Interviewer: A phenylalanine on a helix of our target, a phage protein, sits in the middle of the site, with a strand carrying lysines nearby. The target sequence is: MKQQPLSSACNYGEACELLRSGYVKHVRLSWNVGSDEFFRIASDWCDAGAKIKKDGDNFIISLKGFPVPRQQ

The starting design, a helical minibinder, is: QLKNYIKEIKKYLEELKSKKIDREDIFKIFESIAKILEKIITVIKDSFDSPAVTIIRRAIRMARRAPKTFDNDPEDIVDFIEIIYDFLEENL

How does it sit?

Designer: Binder helices 3 and 4 surround that residue, the target's Phe39, and the end of helix 3 meets the strand at Ile52. Every structure and outcome here is a computed prediction, with no binding measurements behind it. Each candidate is compared with the template, the best design so far.

Interviewer: What about Ile33Val with Arg65Lys?

Designer: The pair is predicted to bind worse, with no reliable placement on the target. Binder Arg65 forms a salt bridge with target Asp47, while Ile33, in helix 2, has no steady target contact. Either edit could be responsible.

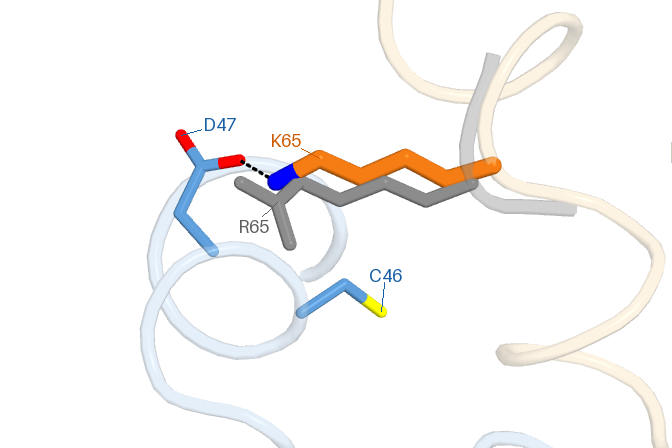
Arg65Lys near target Cys46 and Asp47, with the old side chain gray, the new one orange and target residues blue. The close-ups each come from a single predicted structure, whose polar contacts are dashed; the discussion ignores those that don't recur across predictions.

Interviewer: And Phe70Met with Ile83Val?

Designer: A predicted loss, with an uncertain pose. Binder Phe70 rests on target Ile52, and Ile83 on Ser35, Phe38, Phe39 and Phe59. Removing a ring and shortening a branch may loosen this hydrophobic patch.

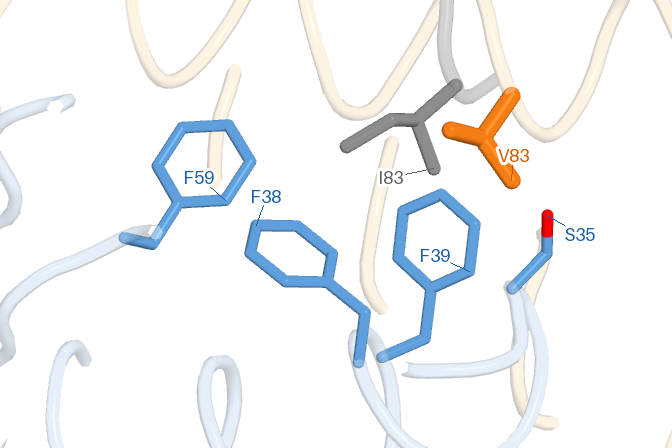
Ile83Val, overlaid on the earlier pose, with target Ser35, Phe38, Phe39 and Phe59.

Interviewer: How does Thr69Leu with Phe87Tyr fare?

Designer: It is a large predicted gain and becomes the template. Leu69 keeps threonine's contacts with target Cys46, Lys51 and Ile52, including the backbone hydrogen bond to Ile52, but is more hydrophobic. Tyr87 extends beyond target Ser35 to Asp36 and Phe39. Both plausibly improve packing, though their shares are unknown.

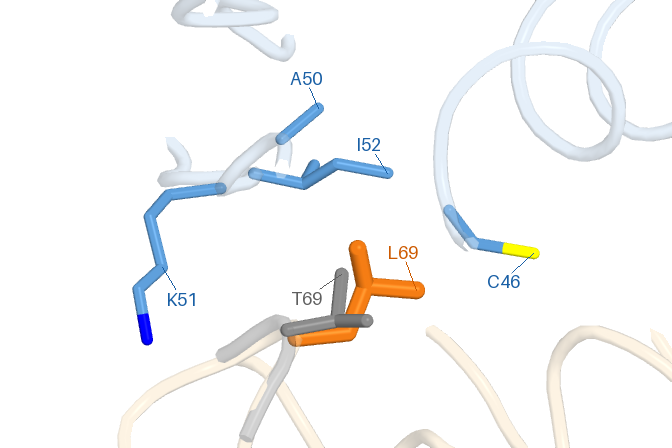
Thr69Leu with target Cys46, Ala50, Lys51 and Ile52.

Interviewer: What happens with Arg61Trp and Asp76Tyr?

Designer: Predicted binding is much weaker, and the binder finds no convincing position. In the template, Arg61 lies against target Cys46, while Asp76 pairs with Lys53 and hydrogen-bonds to the Lys54 backbone. Bulky rings may fit these polar edges poorly.

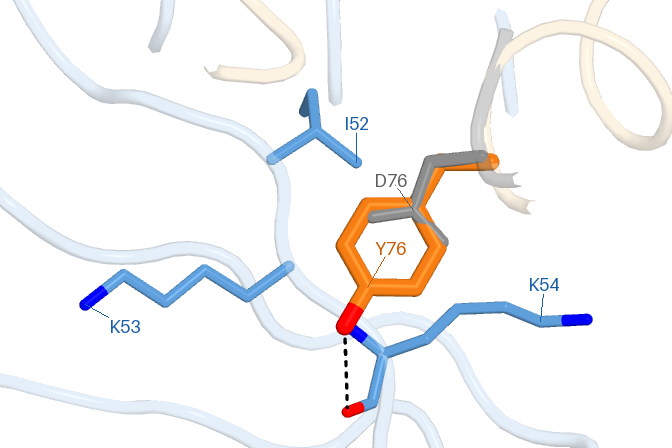
Asp76Tyr with target Ile52, Lys53 and Lys54.

Interviewer: Take Ile55Ala with Arg58Met, both in helix 3.

Designer: They are predicted to be strongly deleterious, leaving the pose in doubt. Ile55 covers target Asp36, Phe39 and Arg40; Arg58 hydrogen-bonds to Ser43 and the Arg40 backbone and pairs with Asp44. Alanine offers less surface, and methionine cannot replace those polar bonds.

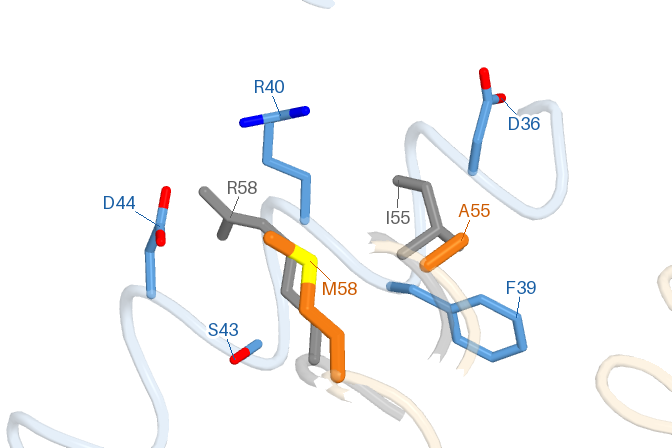
Arg58Met and Ile55Ala with target Asp36, Phe39, Arg40, Ser43 and Asp44.

Interviewer: What do Arg61Lys and Asp79Ser do?

Designer: They are predicted to strengthen binding, and both are carried forward. Where arginine leans on target Cys46, Lys61 forms a salt bridge with Asp47 and a hydrogen bond to the Ser43 backbone. Ser79 gives up aspartate's salt bridge to target Lys54 but still touches that residue and adds Phe59.

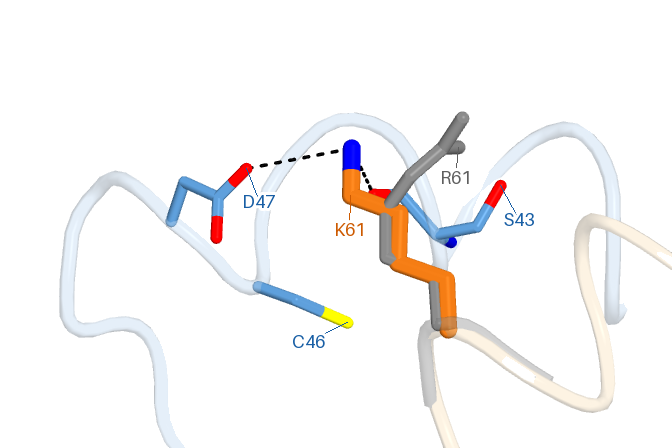
Arg61Lys with target Ser43, Cys46 and Asp47.

Interviewer: And Arg65Lys alone?

Designer: It is predicted to be neutral, so the template stands. Lysine preserves both the packing against target Cys46 and the Asp47 salt bridge. That casts suspicion on Ile33Val in the earlier pair, although the template has changed since.

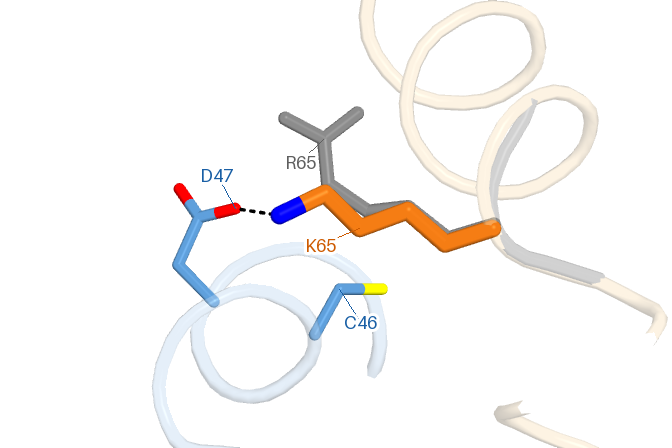
Arg65Lys with target Cys46 and Asp47.

Interviewer: What about Leu69Phe with Phe70Thr?

Designer: That candidate is predicted to bind far worse, without a trustworthy pose. Both template residues contact target Ile52. A ring at 69 could crowd the backbone pairing, while threonine at 70 could leave a gap.

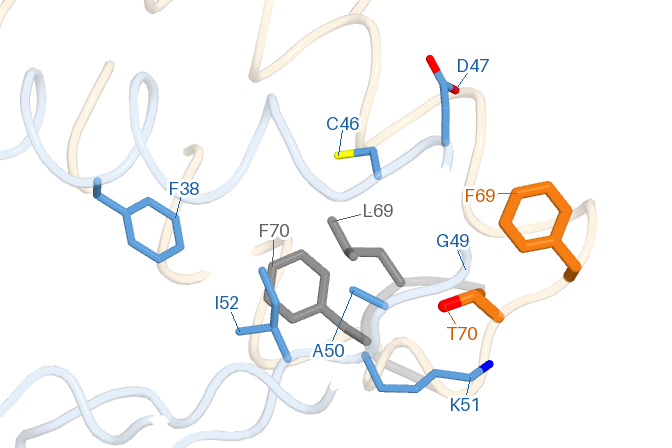
Leu69Phe and Phe70Thr, overlaid on the earlier pose, with target Phe38, Cys46, Lys51 and Ile52.

Interviewer: Suppose we take Lys61Arg.

Designer: A large predicted loss follows. Arginine pairs with target Asp47 but lacks lysine's hydrogen bond to the Ser43 backbone, and binder Tyr87 loses Phe39. Charge alone seems insufficient, which suggests lysine contributes to the earlier gain.

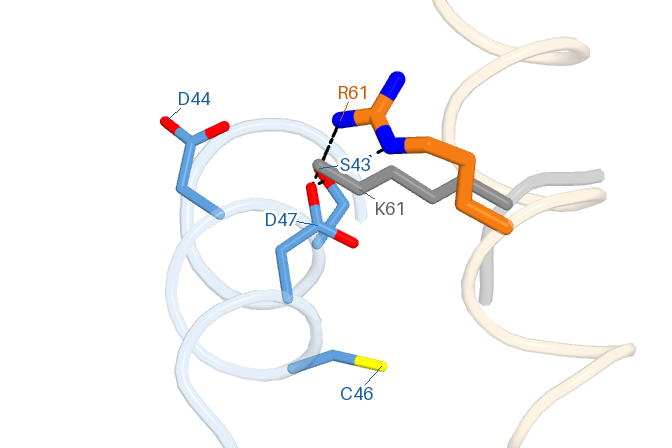
Lys61Arg with target Ser43, Asp44, Cys46 and Asp47.

Interviewer: How about Lys68His with Asp76Phe?

Designer: Together they are predicted to weaken binding sharply, and the placement is unreliable. Binder Lys68 bonds to target Lys51 through its backbone, which histidine could also do. Phenylalanine cannot make Asp76's polar bonds to Lys53 and Lys54 and may crowd the strand, but neither edit is isolated.

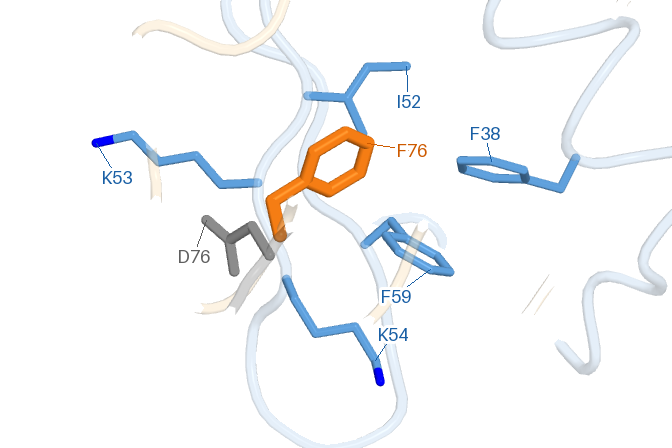
Asp76Phe with target Phe38, Ile52, Lys53, Lys54 and Phe59.

Interviewer: What does Ile55Val do?

Designer: It is predicted to bind much worse. Valine keeps target Asp36 and Phe39 but no longer reaches Arg40, and binder Arg58 and Lys61 lose their hydrogen bonds to the target backbone. In this template, trimming the side chain may change how helix 3 settles.

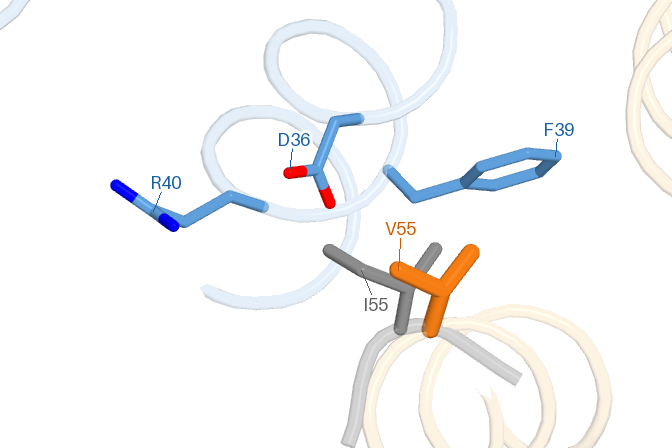
Ile55Val with target Asp36, Phe39 and Arg40.

Interviewer: And Ile84Met, in helix 4?

Designer: Predicted binding is weaker. Methionine still touches target Phe39, but binder Tyr87 loses that ring, Met62 loses Cys46, and Lys61 loses its Ser43 bond. The branched isoleucine may support the surrounding packing better.

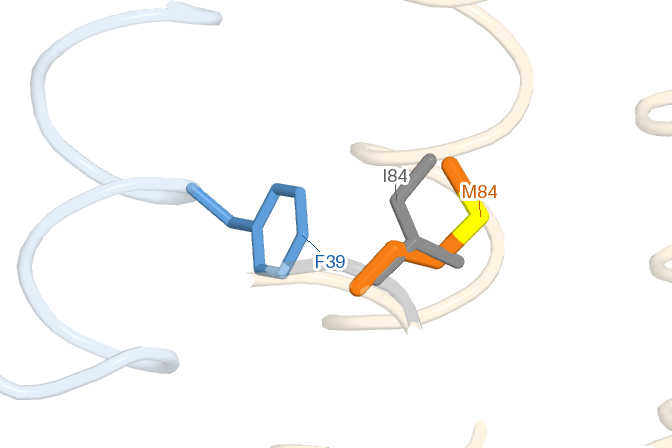
Ile84Met with target Phe39.

Interviewer: What is the outcome for Phe70Tyr?

Designer: It is predicted to be highly deleterious, and no dependable pose emerges. Phe70 sits against target Ile52, and tyrosine adds only a hydroxyl. I infer that this hydrophobic spot lacks either room or a partner for it.

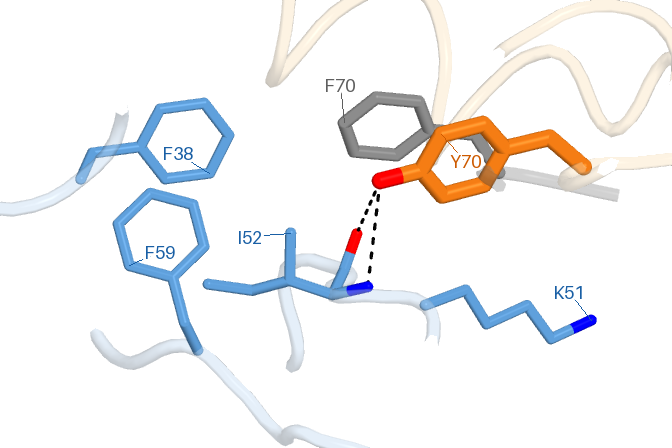
Phe70Tyr with target Phe38, Lys51, Ile52 and Phe59.

Interviewer: What about Met62Ile, in helix 3?

Designer: This edit is predicted to be beneficial and joins the template. Isoleucine keeps target Phe39, Ala42 and Ser43 but gives up Phe38 and Cys46. Binder Lys61 and Arg65 gain packing, while Ile55 loses Arg40 and Arg58 loses hydrogen bonds. That mixed exchange doesn't clearly explain the gain; a stiffer side chain may help.

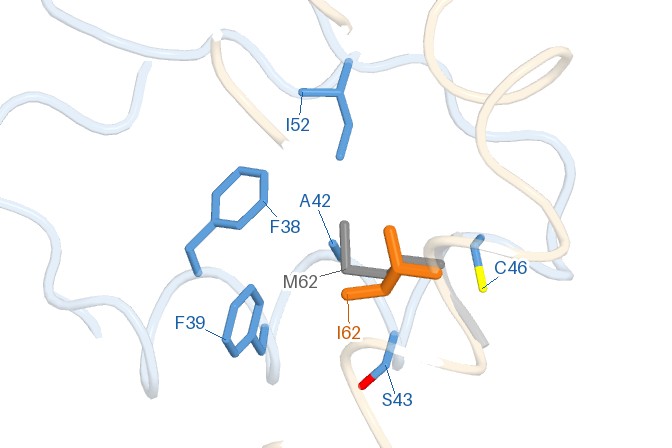
Met62Ile with target Phe38, Phe39, Ala42, Ser43 and Cys46.

Interviewer: And Leu69Met with Asp71Gly?

Designer: The result is a predicted loss. Met69 keeps leucine's contacts and adds target Ala42 and Ala50, but Gly71 drops the salt bridge to Lys51. That loss, or a floppier binder loop, may outweigh the added packing.

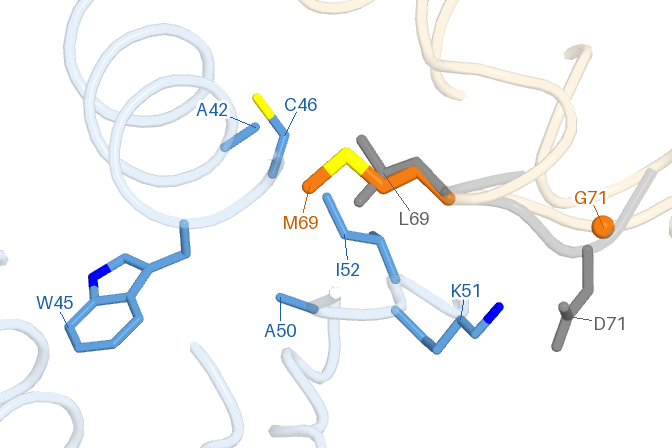
Leu69Met and Asp71Gly with target Ala42, Cys46, Ala50, Lys51 and Ile52.

Interviewer: How does Ser79Tyr compare?

Designer: It is predicted to bind worse. Serine touches target Phe59 in this template, and tyrosine touches Lys54 as well. The contacts don't explain the decline, though the ring may be too bulky here.

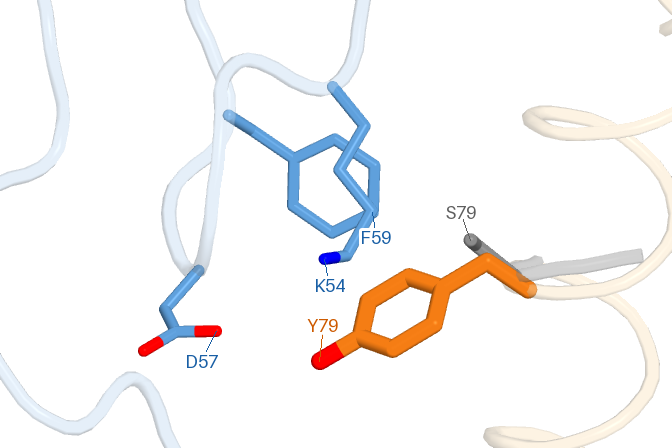
Ser79Tyr with target Lys54, Asp57 and Phe59.

Interviewer: What about Arg65Lys, Phe70Ile and Asp76Gly together?

Designer: They bring a large predicted loss. Lys65 retains the salt bridge to target Asp47, but Ile70 only grazes Ile52, and Gly76 gives up aspartate's bonds to Lys53 and Lys54. Since Arg65Lys alone looks neutral, I suspect the missing ring or glycine's tendency to destabilize helices.

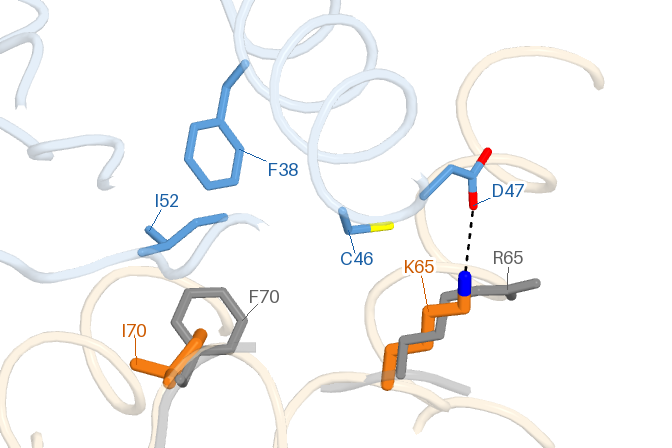
Arg65Lys and Phe70Ile with target Phe38, Cys46, Asp47 and Ile52.

Interviewer: And Phe70His, Asp71Leu and Phe80Trp?

Designer: Predicted binding is far weaker, with the binder's position unresolved. Histidine puts polarity where Phe70 meets target Ile52, leucine cannot pair with Lys51, and tryptophan enlarges a ring lying against Phe38 and Phe39. Any of these could contribute.

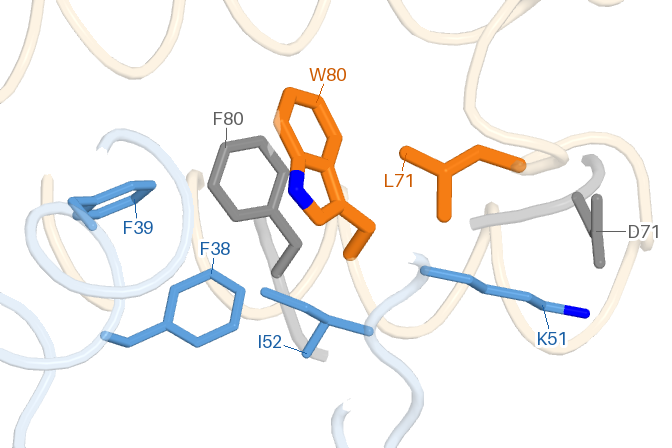
Phe80Trp and Asp71Leu with target Phe38, Phe39, Lys51 and Ile52.

Interviewer: What happens with Ile55Asn, Asp76Ala and Tyr85His?

Designer: That candidate is predicted to bind better and becomes the template. Asn55 keeps target Asp36 and Phe39, and position 85 has no steady contact before or after. Ala76 still touches target Lys53 without aspartate's polar bonds, while binder Asp73, Glu75 and Ser79 gain contacts with Lys54. Small, helix-friendly alanine may permit that rearrangement, but no single edit can be credited.

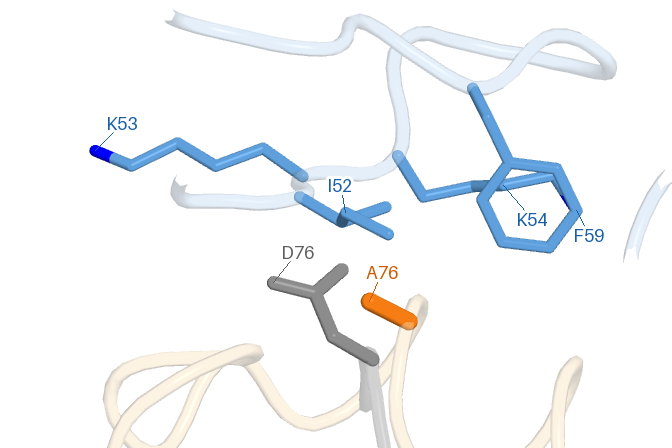
Asp76Ala with target Ile52, Lys53, Lys54 and Phe59.

Interviewer: Which design is best overall?

Designer: That last candidate, predicted to bind far better than the start, with a confidently modelled interface. It carries Ile55Asn, Arg61Lys, Met62Ile, Thr69Leu, Asp76Ala, Asp79Ser, Tyr85His and Phe87Tyr. Its sequence is: QLKNYIKEIKKYLEELKSKKIDREDIFKIFESIAKILEKIITVIKDSFDSPAVTNIRRAIKIARRAPKLFDNDPEAIVSFIEIIHDYLEENL

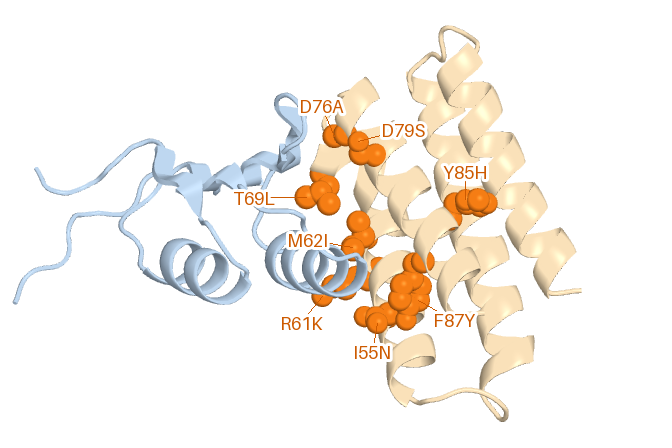
The final complex, with the target pale blue, the binder pale orange and side chains that differ from the start as orange spheres.

Interviewer: So what does this target want from a binder?

Designer: The predictions favor close hydrophobic packing over target Phe38, Phe39 and Ile52, supplied by binder Ile62, Leu69, Phe70, Phe80, Ile83, Ile84 and Tyr87, with position 69 pairing its backbone to Ile52. Every candidate replacing Phe70 is a predicted loss, although only tyrosine is tried alone.

At the rim, they favor Lys61 reaching target Ser43 and Asp47, with either arginine or lysine at 65. Small residues suit the Lys53 and Lys54 edge, namely Ala76 and Ser79, and aspartate's salt bridges there appear dispensable. Position 55 accepts asparagine in the final combination, yet valine is disfavored in an earlier template, so context may matter.

The predictions argue against arginine at 61, methionine at 84 and tyrosine at 79. Less certainly, because other edits accompany them, they also discourage rings at 61, 69 and 76, glycine at 71 or 76, and replacing Arg58.